The target is 6-carboxy-5,6,7,8-tetrahydropterin synthase: MYELTVRSRFSAAHSLCGYPGDCARLHGHTWTVQIKVEGEKLDSLGMLVDFKELKKQLSLIIDQLDHRLLNELPGFREQGINPTAENLAYYIYQTLKQPVTDLQQGIRLKEISVWESPDAYATYWEER

The starting antibody Fv, numbered sequentially along each chain: VH: EVTLKESGPALVKPTQTLTLTCTFSGFSLNFIKTLFGWIRQPPGKALEWLANIGFFGPAKYNPSLKNRLTISKDTSKNQVVLTMTNMDPVDTATYYCARSEYRFKMVWGQGTMVTVSS VL: DIQMTQSPSSLSASVGDRVTITCLASEDISNYLAWYQQKPGKAPKLLIYAASKLQSGVPSRFSGSGSGTDYTLTISSLQPEDFATYYCQQRNRLPFTFGGGTKVEIK

Modelled complex:
Amino acid sequence: MYELTVRSRFSAAHSLCGYPGDCARLHGHTWTVQIKVEGEKLDSLGMLVDFKELKKQLSLIIDQLDHRLLNELPGFREQGINPTAENLAYYIYQTLKQPVTDLQQGIRLKEISVWESPDAYATYWEER
Amino acid sequence: EVTLKESGPALVKPTQTLTLTCTFSGFSLNFIKTLFGWIRQPPGKALEWLANIGFFGPAKYNPSLKNRLTISKDTSKNQVVLTMTNMDPVDTATYYCARSEYRFKMVWGQGTMVTVSS
Amino acid sequence: DIQMTQSPSSLSASVGDRVTITCLASEDISNYLAWYQQKPGKAPKLLIYAASKLQSGVPSRFSGSGSGTDYTLTISSLQPEDFATYYCQQRNRLPFTFGGGTKVEIK
């Protein structure tokens, strides 16, 4: 079993609706996103999947988040959902699940981790 | 440009179940992230929100029609499906699908006219 | 559910008139309000989003204002193509309810 890990960063703002005090205010952050992909079989070049293809898929979602107010993305504010690290991890996981599976036979998206700060992150994964 | 197209029967008999499909033209990288809805408008009357399905949580329904409506997504087909049971002549309307975009904008389909009669 | 009370239900006006349409929400909707124009046989067309922001391609004679529960659509100088029915919609929380509509007719 092999596992590949890729990270990228973006800058975006959010607020937490319904939370009292300063947490209801708009905050800008540099967010880190980490993806992990797993599988058993390597290709003829000894790769589980090309890192360039993984980075490409991650960059497509990152570009949609970068320099935005996350609350105004479809599916957040309109559904009463705060863009927390947990909800972003779930959001990114669900967006990448099929594209990652389509890159290579026998690979799957293992987990998404999202850092709101250098010292804290949330991880989302689904059982096999 | 991403467009929405409704499809389904133009004529339905009373008590039958209506199934409407909203299909996106083109590929949407973020289909799962998008909030979709169905709205209807009886001839000469106001717009009425029916149902929506979004990225998070369960589908939401107009409370007055809750027991008659089901909405679902098929990401492999770029489709959103509305099912409405026990159709009645008062349900005759133009049915629109719609989706949300960034900053709470909404894009509408052209609408499909559904007539409920014997 | 959030109730949207739109007034007037209809009005008659002449080309060049200033037209004002109001929507009252049953609770604070924090500027999450849209205005639509609908002509017979057509889907609604977005004019204003976020209470006051003009959609791309919409003429500047259309403007939105208001806050809290009280919102207004203004057409500064009515044109022949503006005779239509107008709807407000709250986008603050589901279900996204509509006002009853305002039919603008030629006087």

All structures and effects described here are predictions from a model, and none has been checked by experiment.

With the starting design as the template, what does heavy P58L do?

Result: Predicted binding is reduced. Heavy P58, in CDR-H2, has no lasting contact with the target, and the leucine variant cannot be placed reliably, so the contacts do not explain the loss. Proline's rigidity may help shape the loop in this template.

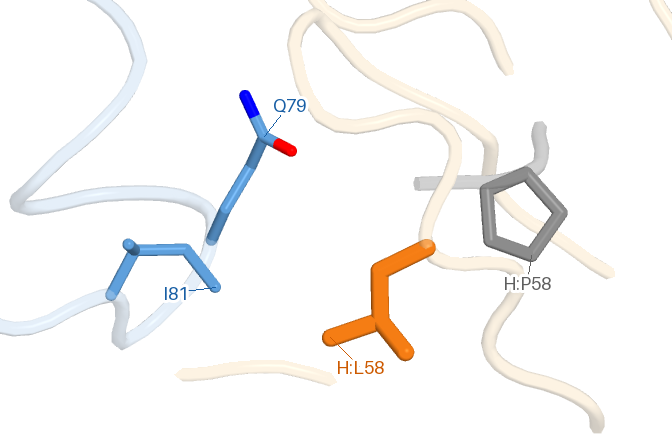
Heavy P58L, with the old side chain in gray, the new one in orange, and target Q79 and I81 in blue. Dashes in these pictures mark polar contacts in a single prediction; the text goes by what most predictions agree on, which may be fewer bonds.

How does heavy L29V/S100G combined with light N92G compare with the template?

Result: It underperforms in silico and gives no dependable complex. In the template, heavy S100 in CDR-H3 lies against target P74 and hydrogen-bonds to E78, while light N92 in CDR-L3 hydrogen-bonds to target R77. Heavy L29 in CDR-H1 makes no consistent contact. The glycines remove polar side chains and may loosen their loops, but no single mutation can be blamed.

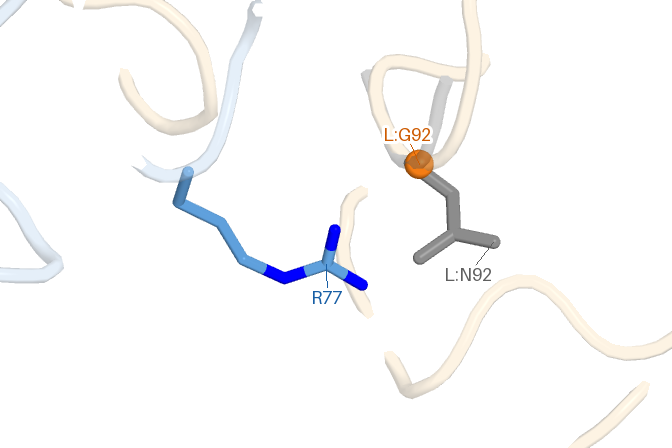
Light N92G, overlaid on the template's pose, beside target R77.

What follows from heavy F56R/Y102T/F104D?

Result: Predicted binding is weaker. Heavy F56 in CDR-H2 nestles among target G75, F76, I81, N87, Y90 and Y91. In CDR-H3, heavy Y102 rests on target R68, E72 and L73, and heavy F104 on target E72, R77 and E78. The variant has no well-defined binding position, plausibly because charged or small polar side chains cannot replace these broad aromatic surfaces.

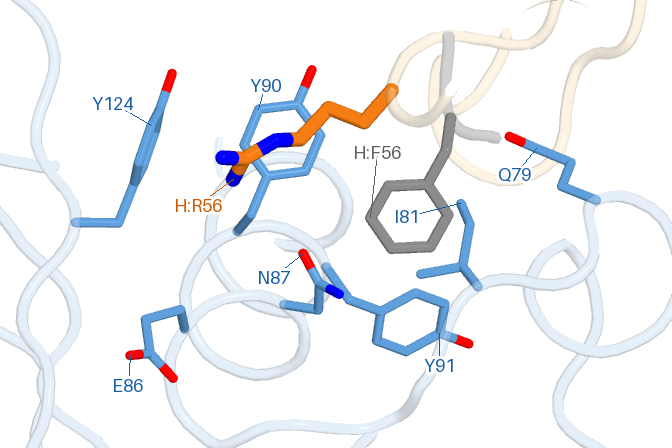
Heavy F56R among target residues including I81, N87, Y90 and Y91.

How does heavy I32V/P58L fare?

Result: The pair is computed to be unfavorable. Heavy I32 in CDR-H1 only grazes target T95, and heavy P58 has no regular partner. With so little contact to lose and no trustworthy structure of the new complex, the cause is unclear.

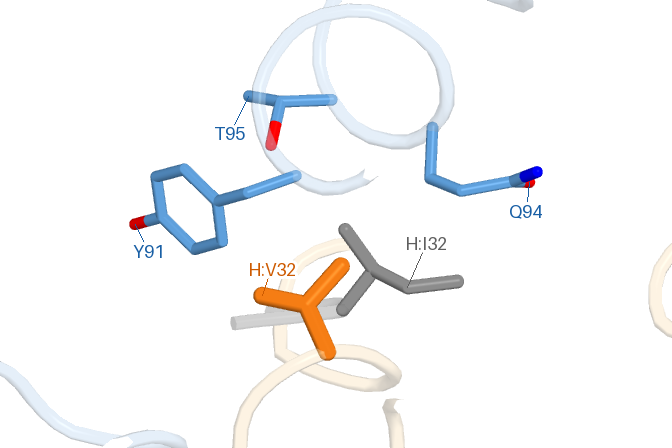
Heavy I32V near target Y91, Q94 and T95.

What is the effect of heavy E101D?

Result: Predicted binding is reduced, and the docking becomes uncertain. Heavy E101 in CDR-H3 just brushes target E72 and P74, which hardly accounts for the outcome. Aspartate keeps the charge on a shorter side chain, so reach or loop shape may matter here.

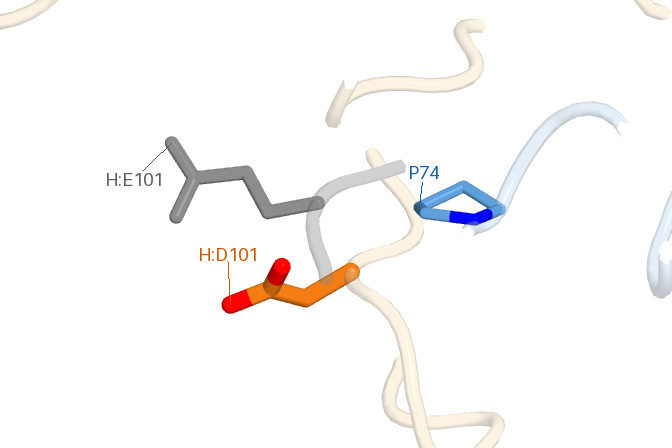
Heavy E101D beside target P74.

How does the template respond to light F96Y?

Result: The design underperforms in silico. Light F96 in CDR-L3 presses against target E78. Tyrosine keeps the ring but adds a hydroxyl, which may be hard to accommodate there, although no reliable complex is available to show this.

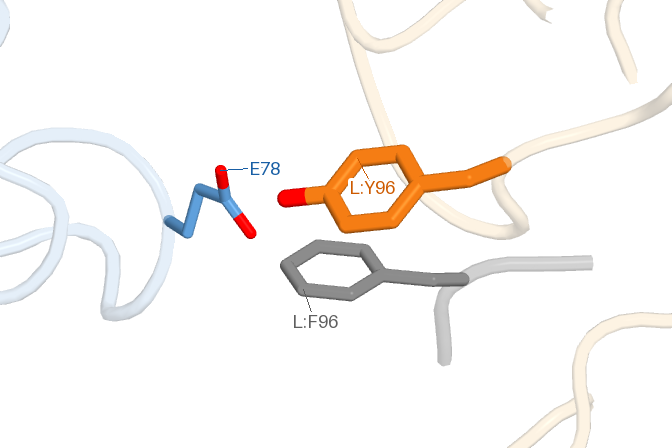
Light F96Y beside target E78.

What happens with heavy S100V?

Result: Predicted binding is improved, and this design becomes the template. Serine's contact with target P74 and hydrogen bond to E78 give way to faint valine contacts with both. Elsewhere, light Y32 gains packing and a hydrogen bond with target E72, while heavy F55 loses its backbone hydrogen bond to target Q79 and heavy F56 leaves target G75. The benefit may come from this resettling of the interface, since valine itself touches so little.

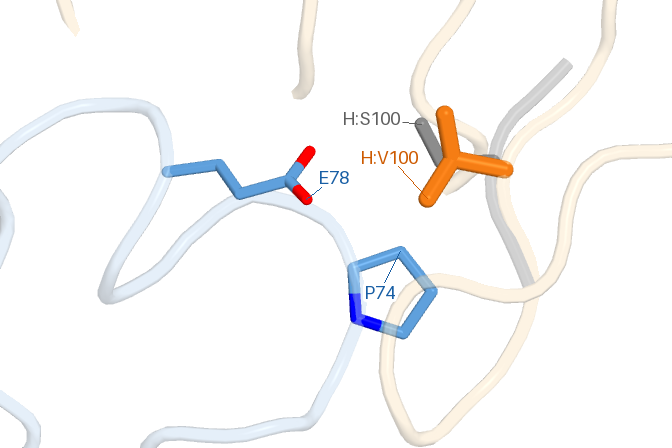
Heavy S100V with target P74 and E78.

On the template carrying heavy V100, what does heavy L29E/I32V/P58L do?

Result: It outperforms the template in silico, and all three mutations are carried forward. Heavy positions 29 and 32, which had no stable contacts, now meet target P99 and Q94, respectively. Where heavy P58 only skimmed target Q79, leucine lies against Q79 and I81 and forms a backbone hydrogen bond to Q79. Heavy N52 also bonds to target Q79, and heavy F55 trades target Q94 for G75 and F76, though some packing is lost elsewhere. Heavy I32V/P58L was unfavorable earlier, so heavy E29, V100 or both probably make the difference.

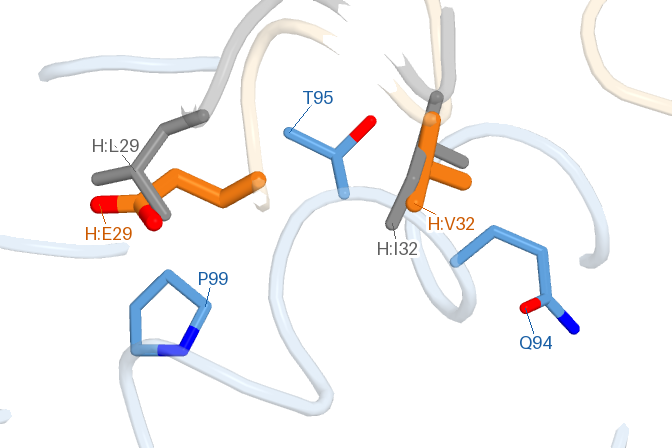
Heavy L29E/I32V with target Q94, T95 and P99.

What comes of heavy F55L/Y102T together with light N92L?

Result: Predicted binding is much weaker, with no credible bound arrangement. In the template, heavy F55 in CDR-H2 covers target G75, F76, Y90 and Y91, heavy Y102 engages target R68, L69, E72 and L73, and light N92 hydrogen-bonds to target R77. Two rings and a polar amide disappear at once, so this design cannot apportion the loss.

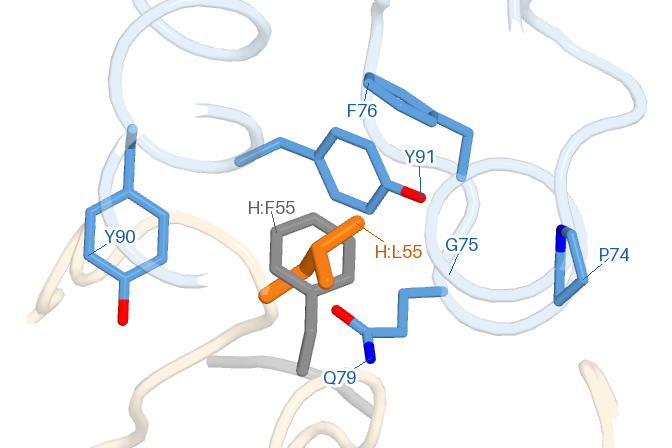
Heavy F55L with target residues including G75, F76, Y90 and Y91.

What does heavy Y102T do by itself?

Result: It is computed to be strongly unfavorable. The tyrosine spreads across target R68, E72 and L73 and hydrogen-bonds to the backbone of L69, and the variant cannot be positioned with confidence. Threonine also has a hydroxyl, but probably lacks the reach and surface for either job. This mutation could be enough to explain the preceding loss.

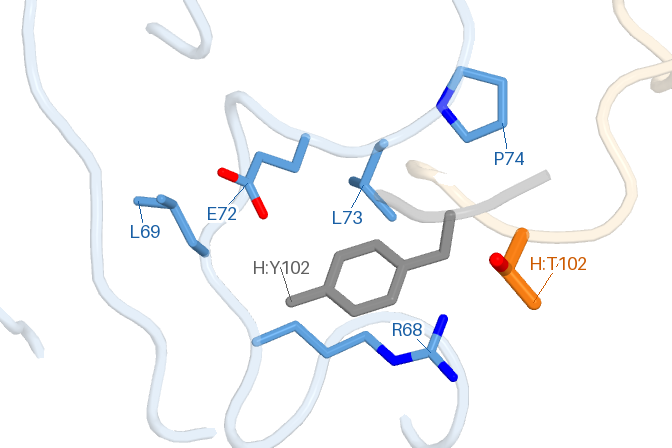
Heavy Y102T, overlaid on the template's pose, with target R68, L69, E72, L73 and P74.

How does heavy L58I compare with the template?

Result: Predicted binding is stronger, and the isoleucine is kept. The backbone hydrogen bond to target Q79 survives, while leucine's packing against Q79 and I81 is lost. Heavy L35 newly touches target G75. Branching closer to the backbone may suit the shape of CDR-H2, but the contacts give no clear explanation.

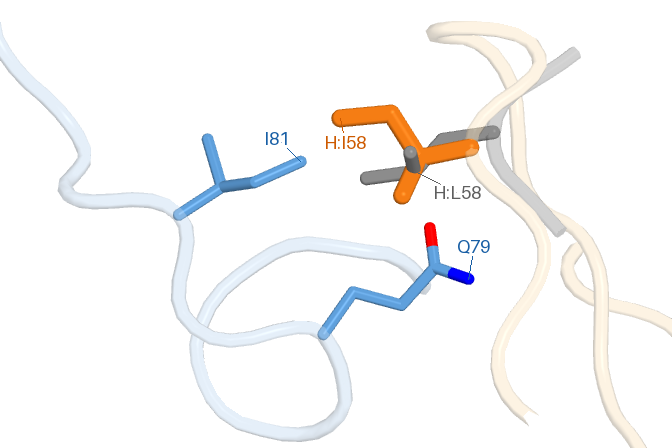
Heavy L58I beside target Q79 and I81.

What is the outcome of heavy F55L/V100S?

Result: The pair is computed to be favorable and enters the template. Heavy L55 keeps phenylalanine's contacts with target Y90 and Y91, gives up G75 and F76, and adds Q94, while heavy F56 picks up target F76. Heavy S100 regains the hydrogen bond to target E78 that valine's side chain cannot make. Backbone hydrogen bonds from heavy G54 to target Q79 and from light N92 to target R77 are lost. Valine outperformed serine earlier, so either that preference depends on its surroundings or heavy F55L outweighs a cost of reverting.

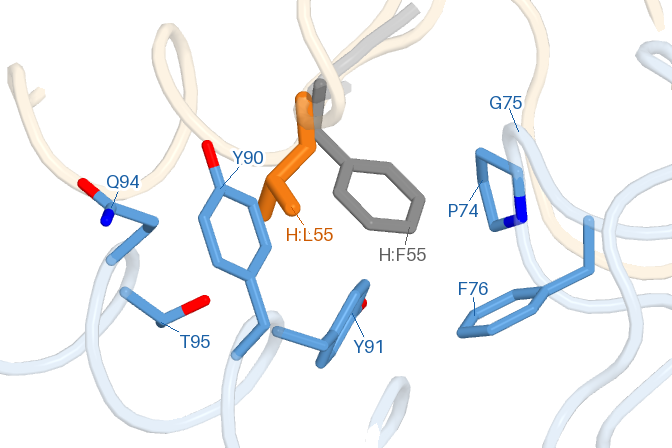
Heavy F55L with target residues including F76, Y90, Y91 and Q94.

How does heavy F56S fare on this template?

Result: Predicted binding is greatly reduced, and no convincing complex emerges. Heavy F56 sits against target F76, I81, N87 and Y90, a largely hydrophobic patch. Serine is probably too small and polar to cover it, which also fits the loss in the design containing heavy F56R.

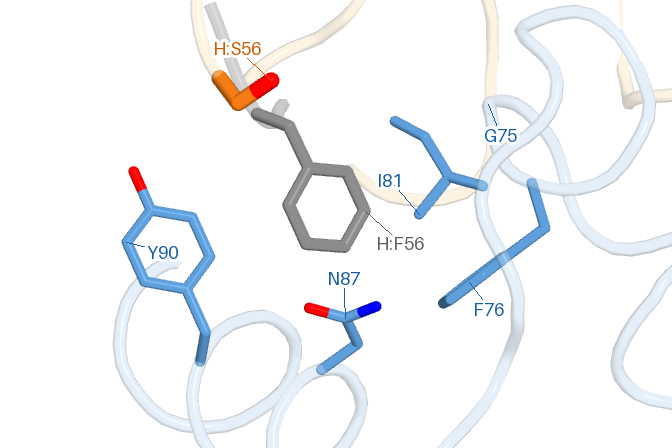
Heavy F56S, overlaid on the template's pose, with target G75, F76, I81, N87 and Y90.

What does heavy F104S change?

Result: The design underperforms by a wide margin in silico, and its placement is uncertain. Heavy F104 lies along target E72, R77 and E78. Although charged, these residues have hydrocarbon segments that a ring can rest on, and serine presumably leaves them uncovered.

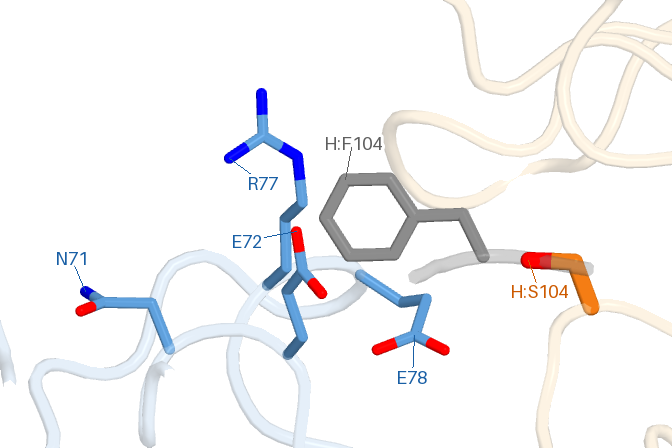
Heavy F104S with target N71, E72, R77 and E78.

What is the effect of heavy L35V?

Result: Predicted binding is weaker. Heavy L35 in CDR-H1 reaches target P74, G75, E78 and Q79, whereas valine retains only P74 and E78. The shorter side chain appears to underfill the space against this loop, and a new contact between heavy I58 and target I81 does not compensate.

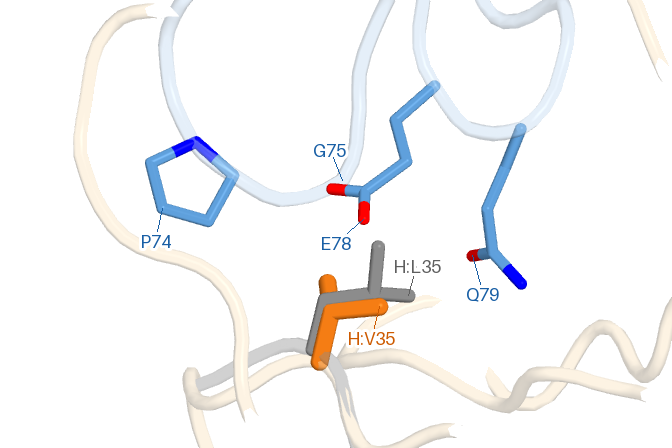
Heavy L35V with target P74, G75, E78 and Q79.

How does heavy K60S/E101V with light F96K perform?

Result: The combination is computed to be highly unfavorable and yields no reliable binding mode. In the template, heavy K60 in CDR-H2 leans on target Q79, heavy E101 grazes target E72 and P74, and light F96 meets target E78. Lysine might in principle pair with that glutamate, but it replaces an aromatic surface. Any of the three mutations could contribute to the loss.

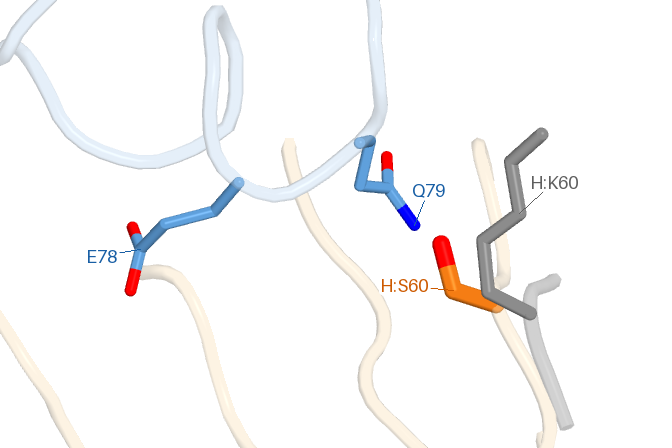
Heavy K60S, overlaid on the template's pose, near target E78 and Q79.

The best design overall carries heavy L29E/I32V/F55L/P58I, with heavy S100 restored and the light chain unaltered. Its predicted binding is far stronger than that of the start, and its interface is modelled with confidence.

Its sequence: VH: EVTLKESGPALVKPTQTLTLTCTFSGFSENFVKTLFGWIRQPPGKALEWLANIGLFGIAKYNPSLKNRLTISKDTSKNQVVLTMTNMDPVDTATYYCARSEYRFKMVWGQGTMVTVSS VL: DIQMTQSPSSLSASVGDRVTITCLASEDISNYLAWYQQKPGKAPKLLIYAASKLQSGVPSRFSGSGSGTDYTLTISSLQPEDFATYYCQQRNRLPFTFGGGTKVEIK

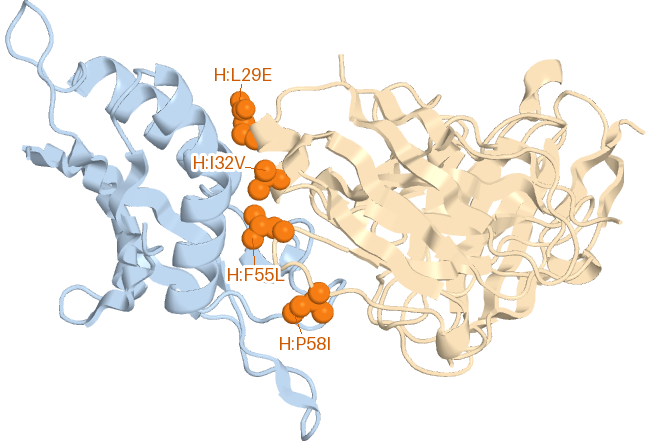
The final complex, with the target in pale blue, the binder in pale orange and the side chains of heavy L29E/I32V/F55L/P58I as orange spheres.

Against this target, the predictions favor large aromatic side chains at three positions: heavy F56 on the patch around target F76, I81 and Y90, heavy Y102 across target R68, E72 and L73 with a hydrogen bond to L69, and heavy F104 along target E72, R77 and E78. The best design also gives the target's charges polar partners. Heavy R103 forms a salt bridge with target E72 and light R91 with target E78, though neither was varied, and light N92 hydrogen-bonds to target R77.

Around this core, the predictions favor leucine's reach at heavy 35, isoleucine over leucine at heavy 58, glutamate over aspartate at heavy 101, and phenylalanine at light 96. Heavy E29, V32 and L55, which meet the target helix from Y90 to P99, are supported only in combinations, and serine and valine each appear at heavy 100 in improved designs. The clearest thing to avoid is a small polar residue at heavy 56, 102 or 104, followed by a shorter side chain at heavy 35 or an added hydroxyl at light 96.